Interviewer: The target is a DUF336-domain-containing protein from Morchella: MASLIELEHQEQELQFSTFSSDVAWDLGVICRGLAQKHQKPVVIHIASSNSGQLLFHACSRPGTTPDNAFWVKRKQATVFRFGCSSYYMKKKMDSSLVAFETKYALSEGDYAANGGGFPIRVKGVEGTVAVVVISGLSQEEDHELAVEGIRQYLQGTKG

The starting design is a 72-residue minibinder: MVRVRLIARPGDGGLVDVKIYFLDDDGNPVAYLTIDIDADLSDYDRIAYEVYKELKKELPDEDIEIVELKIV

The two are predicted to dock like this:
Amino acid sequence: MASLIELEHQEQELQFSTFSSDVAWDLGVICRGLAQKHQKPVVIHIASSNSGQLLFHACSRPGTTPDNAFWVKRKQATVFRFGCSSYYMKKKMDSSLVAFETKYALSEGDYAANGGGFPIRVKGVEGTVAVVVISGLSQEEDHELAVEGIRQYLQGTKG
Amino acid sequence: MVRVRLIARPGDGGLVDVKIYFLDDDGNPVAYLTIDIDADLSDYDRIAYEVYKELKKELPDEDIEIVELKIV
Repeated sequence: MASLIELEHQEQELQFSTFSSDVAWDLGVICRGLAQKHQKPVVIHIASSNSGQLLFHACSRPGTTPDNAFWVKRKQATVFRFGCSSYYMKKKMDSSLVAFETKYALSEGDYAANGGGFPIRVKGVEGTVAVVVISGLSQEEDHELAVEGIRQYLQGTKG
Repeated sequence: MVRVRLIARPGDGGLVDVKIYFLDDDGNPVAYLTIDIDADLSDYDRIAYEVYKELKKELPDEDIEIVELKIV
């Protein structure tokens, strides 16, 4: 079980040296491979903070639905709005006396404090440059898949 | 005695997203958490049981009463 402190460290440590559509492709392929270990169909989505420009979108296997796209959109919105993973936000709200939507005056249909969205950050660059979103598993599993995908990408580029 | 009110709704990946509201002595919610449950949304008994099991993991020494389960 990840604490808020552990999630903060995770988000600070998992930063890219550079980011481009080629990086998004390589990351997406890794995430799709990880997703295929699950029996359930999973959506992998990577988008730029530049108005959500699509950089990668794939299904791990047949059986995803349009509902996955609405979950992707809502998790992405949370990451871009708050600059943290959507699982971090879920955990932050679990320690709160006030519901996520009430605390931030949000429409529930536009945001989700549910794991699966993770910020893509580049060393030396302020802010979030993109997001990877996983949809189709439990919150914790969606989050950990994104994290493991980034870890594997970064380990491969370290040589 | 820990008293809770549950609101269940469709979750990601075909799971059930359950908001668990912890209640004070007057029945007002004072805190909440959300968990995922692998159940049919219409299966009230299964949802209640799975939530009870999860709460007992965190609160093993507490009596737990689910005073309401609403599906939205």

Where do they meet?

Designer: The binder's strands face target residues 94–100 and 135–139, with target K40, W71, K75 and K90 also in the site. Every structure and verdict here comes from computation, with nothing measured. Each candidate carries binder mutations and is compared with the parent sequence, the best design up to that point.

Interviewer: True or false: G11→K with L15→A strengthens binding.

Designer: False; predicted binding gets far weaker, and the complex cannot be modelled reliably. G11, in strand 1, grazes target D67 and W71, while L15, in strand 2, rests on target S138. Lysine may crowd the first spot, or alanine may underfill the second.

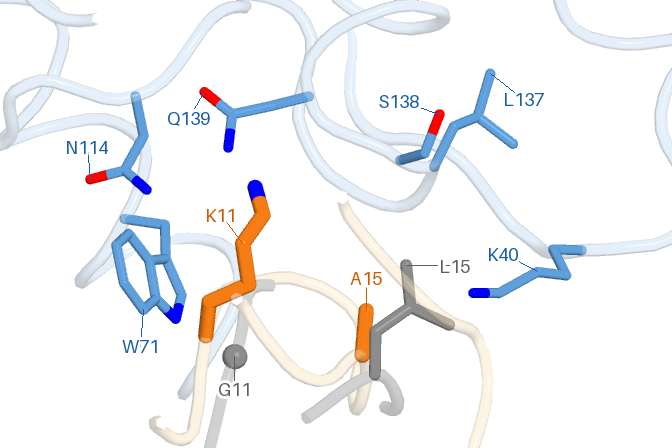
G11→K and L15→A with target W71, L137 and S138, showing old side chains in gray, new ones in orange and target residues in blue. Each close-up shows one of several predicted models, with close polar atoms joined by dashes; the text follows the consensus of the predictions, so the two can differ.

Interviewer: Does the G13→A, L33→I variant lose affinity?

Designer: Yes, predicted affinity is lost. The loop glycine's backbone hydrogen bond to target K40 gives way to an alanine contact with target G136, and binder D12 loses its bond to that residue's backbone. Position 33, in strand 3, still touches target D94, and binder Y32 gains a bond to target V98's backbone. The loop seems the likelier culprit.

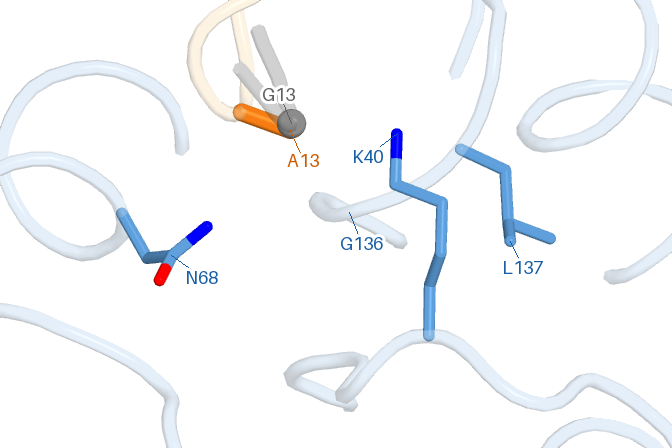
G13→A with target K40, G136 and L137.

Interviewer: Does D17→H bind more tightly than the parent sequence?

Designer: No; modelled binding is weaker. In strand 2, the aspartate brushes target W71 and N114, and the histidine brushes N114 and Q139. Binder D36 loses a hydrogen bond to Q139, so the ring may disturb that pairing.

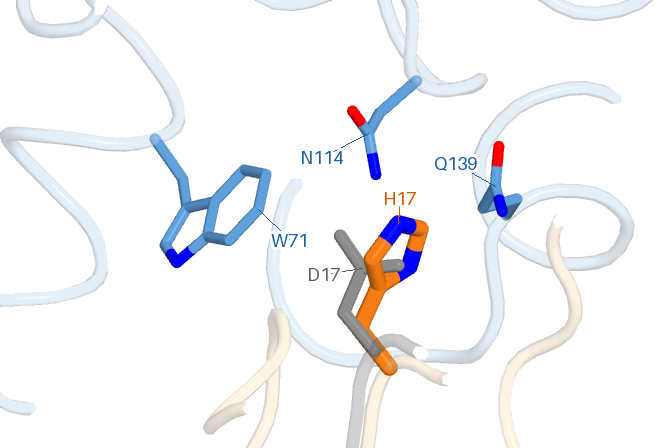
D17→H with target W71, N114 and Q139.

Interviewer: Is G11→M with D12→F likely to gain or lose affinity?

Designer: It is predicted to lose heavily, with no trustworthy placement. Binder D12, in strand 1, lies against target W71, forms a salt bridge with K75, and hydrogen-bonds to S135 and the G136 backbone. Phenylalanine cannot supply those polar interactions, though methionine's bulk could also matter.

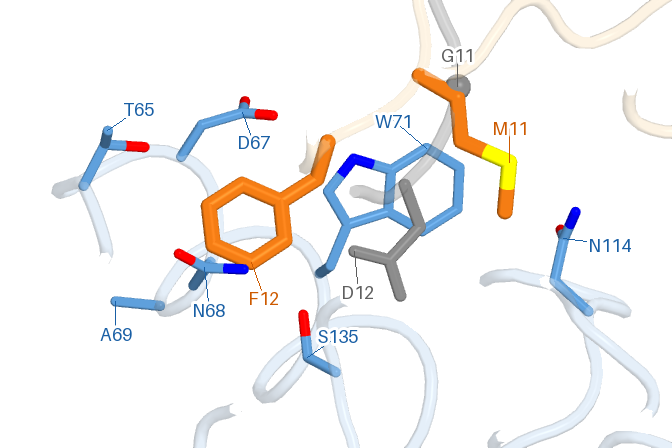
G11→M and D12→F laid onto the parent's pose, with target D67, W71 and S135.

Interviewer: How does binding shift, if at all, with L33→I and I35→V?

Designer: It shifts upward in the prediction, making this the parent sequence. Position 33 keeps touching target D94, position 35 has no lasting target contact either way, and binder Y32 again gains the bond to target V98. Beta-branched residues suit strands, so isoleucine may steady strand 3.

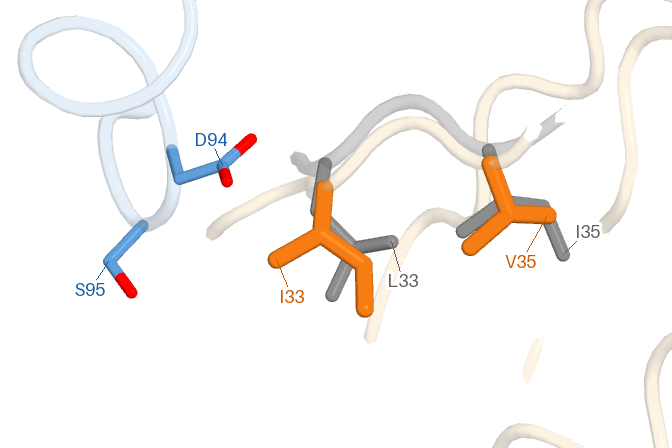
L33→I and I35→V with target D94 and S95.

Interviewer: True or false: P29→G with A31→V strengthens binding.

Designer: False; expected binding falls steeply, and the binder's position becomes uncertain. The loop proline leans on target L97, and A31, in strand 3, on target S95. Glycine removes a hydrophobic ring and loosens the backbone, but valine may share the blame.

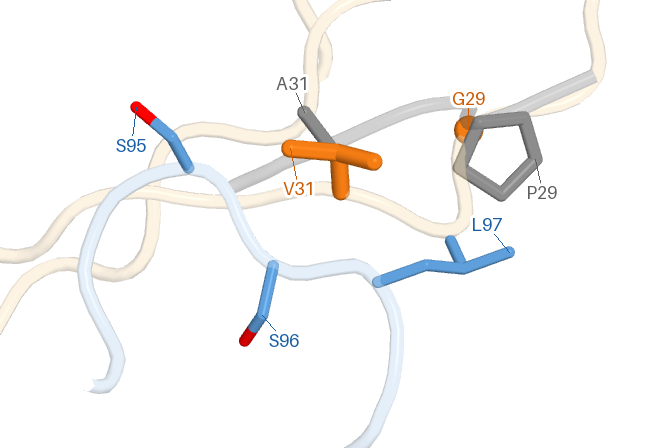
P29→G and A31→V laid onto the parent's pose, with target S95, S96 and L97.

Interviewer: Does the D12→N, L15→R variant lose affinity?

Designer: Yes, the prediction is lower. Asparagine keeps target W71 and S135, bonds to L137's backbone instead of G136's, and turns an uneasy closeness to D142 into a hydrogen bond, but forfeits the K75 salt bridge. Arginine still touches target S138 but brings positive charge near target K40, whose bond to binder G13 disappears. Either charge change could hurt.

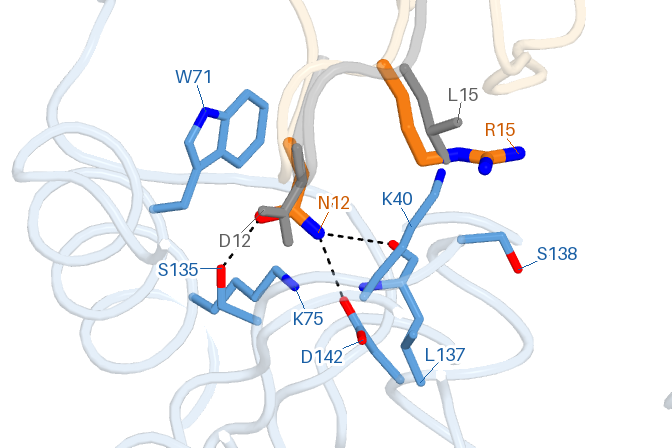
D12→N and L15→R with target K40, K75, S135 and D142.

Interviewer: Does D12→F with G13→Q bind more tightly?

Designer: No; predicted binding is far weaker, without a dependable arrangement. The carboxylate that pairs with target K75 is gone, as is the flexible glycine that bonds to target K40, and their effects cannot be separated.

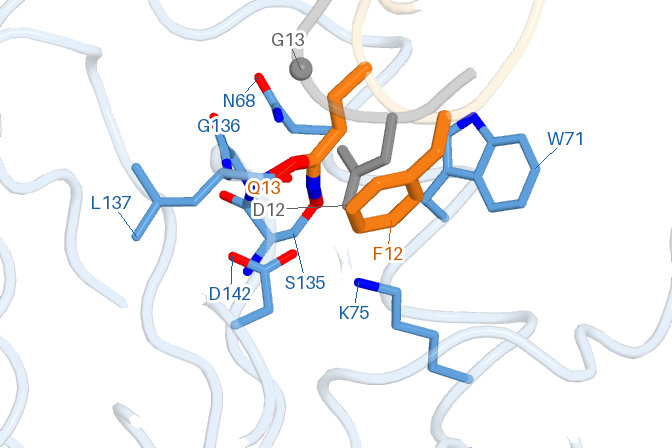
D12→F and G13→Q with target W71, K75, S135 and G136.

Interviewer: Is A31→K likely to gain or lose affinity?

Designer: It is predicted to gain, and lysine joins the parent sequence. Both side chains touch target S95, so the contacts don't explain it. Attraction to nearby target D94 is conceivable, but no salt bridge appears.

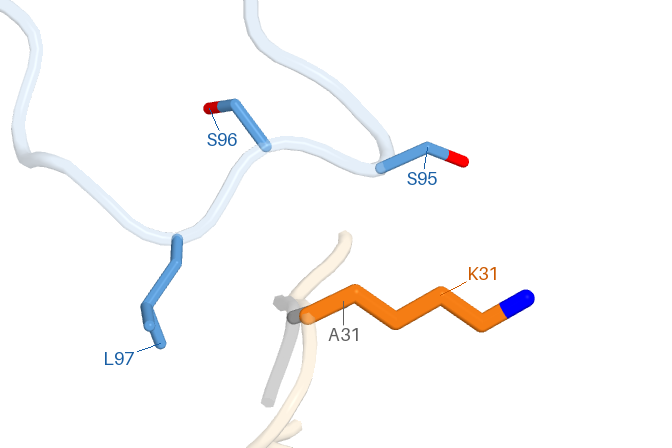
A31→K with target S95, S96 and L97.

Interviewer: How does binding shift with Y32→W?

Designer: The prediction shifts sharply downward. Tyrosine, in strand 3, pairs backbone to backbone with target S95 and S96 and bonds to V98's backbone. Tryptophan still touches target L97, V98 and A99 but loses those bonds, while binder P29 and K31 lose their contacts too. The larger ring probably pries this stretch away.

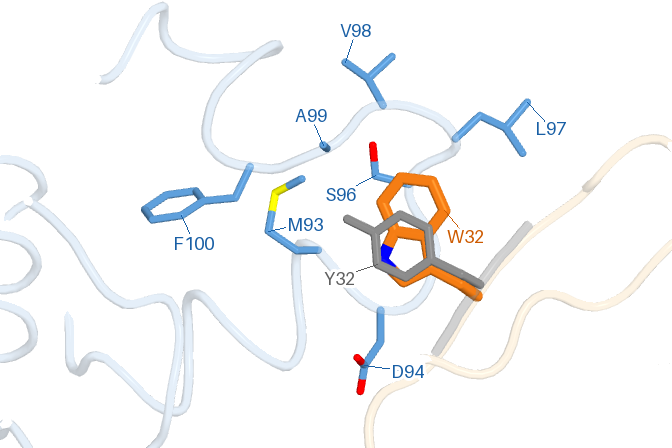
Y32→W with target S96, L97, V98 and A99.

Interviewer: True or false: D17→L with V30→T strengthens binding.

Designer: False; predicted binding is essentially unchanged, so the parent sequence stays. Leucine gives up the hydrogen bond D17 now makes to target N114, and binder D36 loses one to target Q139, so neither seems essential. Position 30 only skims target L97 either way.

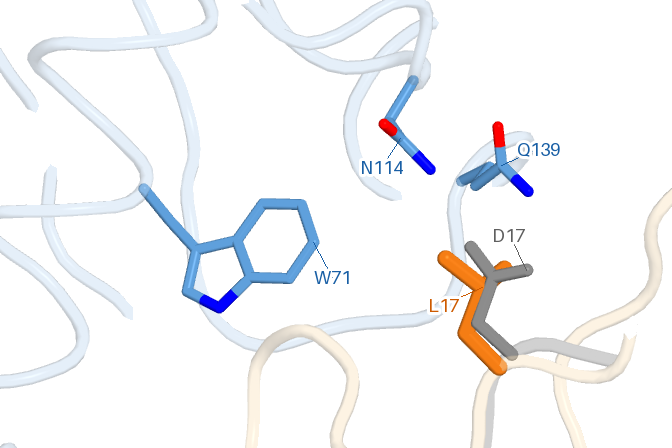
D17→L with target W71, N114 and Q139.

Interviewer: Does the G11→K, V30→I variant lose affinity?

Designer: Yes, a large loss is predicted, with no reliable docking. The original residues only graze target W71 and L97, respectively. Position 30 tolerates threonine, whereas each candidate enlarging G11 fares badly, which suggests little room beside W71, though G11 never changes alone.

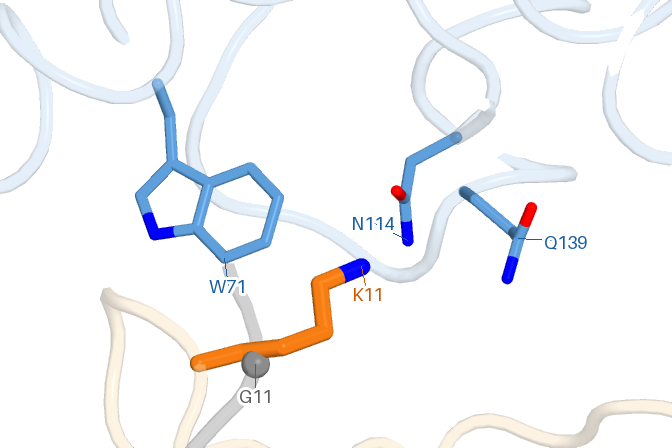
G11→K laid onto the parent's pose, with target W71, N114 and Q139.

Interviewer: Does D12→M with D36→A bind more tightly?

Designer: No; modelled binding is much weaker, and the pose is unresolved. Besides D12's polar network, this removes the strand 3 aspartate that sits against target S138 and hydrogen-bonds to Q139. Nonpolar replacements presumably leave those partners unsatisfied.

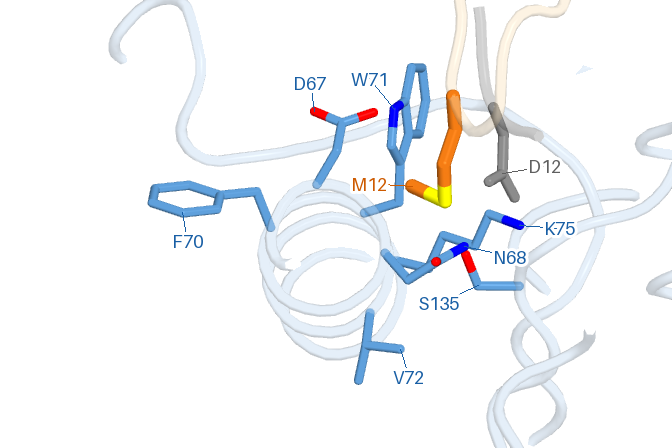
D12→M laid onto the parent's pose, with target W71, K75 and S135.

Interviewer: Is K31→E with D36→K likely to gain or lose affinity?

Designer: A severe loss is expected, with no convincing complex. Both charges reverse: glutamate beside target S95 might be repelled by target D94, and lysine cannot accept hydrogen bonds from target Q139 as aspartate can.

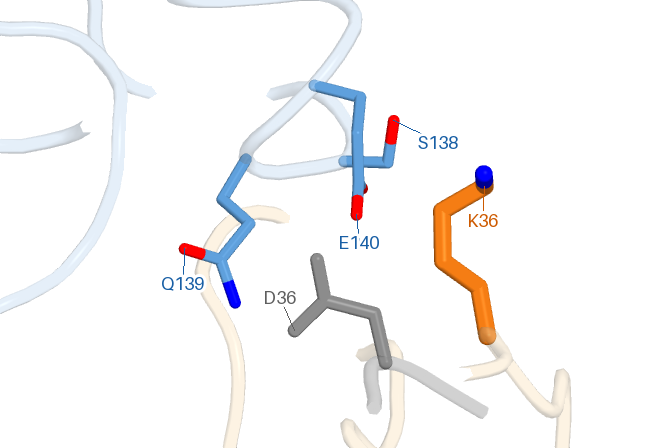
D36→K with target S138, Q139 and E140.

Interviewer: How does binding shift with R9→K and D38→Y?

Designer: The prediction shifts upward, and both mutations carry forward. Position 9, in strand 1, has no stable target contact before or after. Loop residue D38 has none either, but tyrosine lies against target K40 and hydrogen-bonds to E141 and the S138 backbone, probably explaining the gain. Binder L15 also reaches target L137, although D36 loses one bond to target Q139.

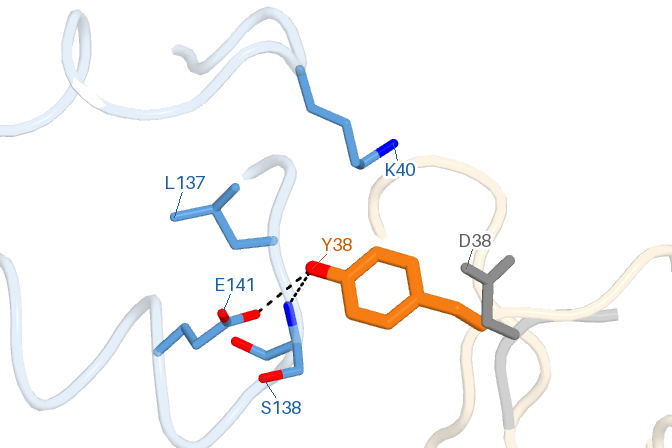
D38→Y with target K40, L137, S138 and E141.

Interviewer: True or false: Y32→F with Y38→S strengthens binding.

Designer: False; computed binding gets weaker. Phenylalanine keeps the backbone pairing with target S95 and S96 but lacks the hydroxyl to bond with V98. Serine loses all of Y38's contacts, and binder L15 leaves target L137. Both tyrosines plausibly contribute.

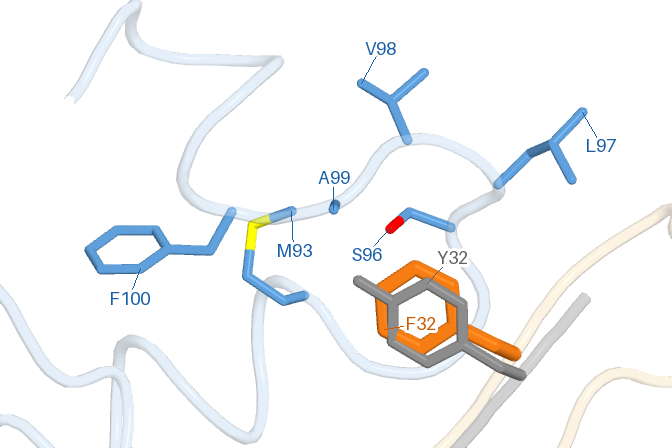
Y32→F with target S96, L97, V98 and A99.

Interviewer: Does the I33→L, E58→D variant lose affinity?

Designer: Yes, predicted affinity is lost. Leucine touches target D94 just as isoleucine does, and shortening E58, in the binder's helix, removes only a faint contact with target M1. The contacts explain little, though the result fits a strand preference for isoleucine.

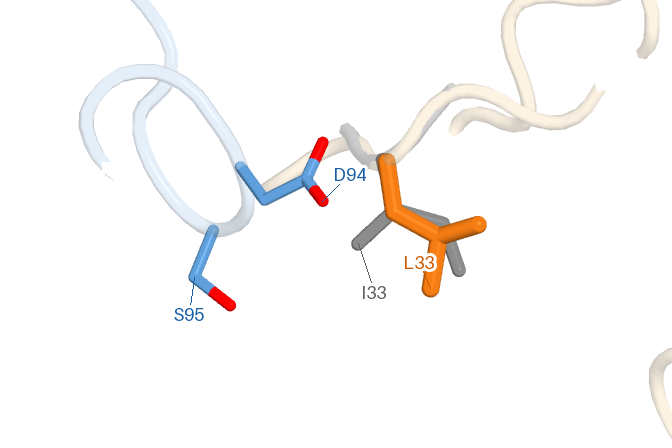
I33→L with target D94 and S95.

Interviewer: Does T34→I with Y38→W bind more tightly?

Designer: No; predicted binding is far weaker, with no secure placement. T34, in strand 3, hydrogen-bonds through its backbone to target K90 and D94, and a larger, nonpolar side chain may disrupt that. Tryptophan, lacking tyrosine's hydroxyl, may also fit poorly beside target K40 and E141.

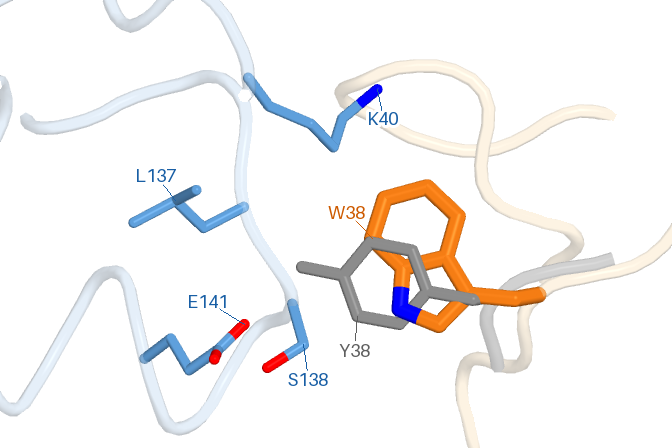
Y38→W with target K40, S138 and E141.

Interviewer: Is T34→S with I37→V likely to gain or lose affinity?

Designer: It is predicted to gain, and becomes the parent sequence. Serine keeps the backbone bonds to target K90 and D94, and position 37, on the same strand, makes no sustained target contact either way. Each loses one carbon, but the contacts don't reveal why that helps.

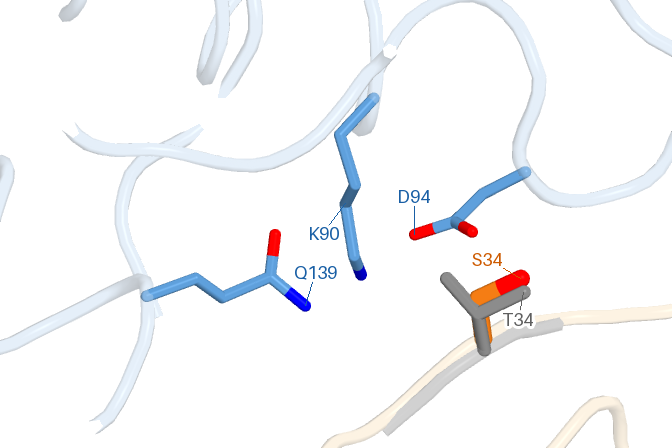
T34→S with target K90, D94 and Q139.

Interviewer: Which design is best overall?

Designer: That one, predicted to bind far better than the start, with a confidently modelled interface. It carries R9→K, A31→K, L33→I, T34→S, I35→V, I37→V and D38→Y: MVRVRLIAKPGDGGLVDVKIYFLDDDGNPVKYISVDVYADLSDYDRIAYEVYKELKKELPDEDIEIVELKIV

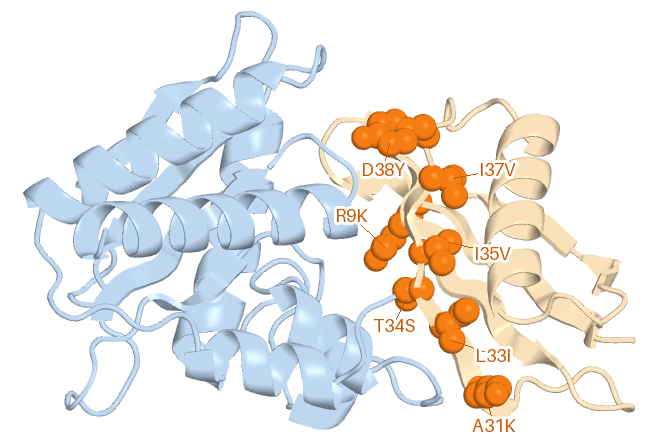
The final complex, with the target pale blue, the binder pale orange and side chains that differ from the start as orange spheres.

Interviewer: What does this target want from a binder?

Designer: The predictions favor aspartate at binder position 12, facing target K75 and S135, flanked by glycines, with leucine at 15 against target L137 and S138. Along the target's 94–98 stretch, they favor proline at 29, lysine at 31, tyrosine at 32, isoleucine at 33 and a small polar residue at 34. Aspartate at 36 serves target Q139, and tyrosine at 38 reaches target K40 and E141.

They disfavor tryptophan at 32 and histidine at 17. With less certainty, since these mutations come in pairs, they also disfavor bulk at 11 or 13, positive charge at 15, replacing the aspartates at 12 and 36, and serine or tryptophan at 38.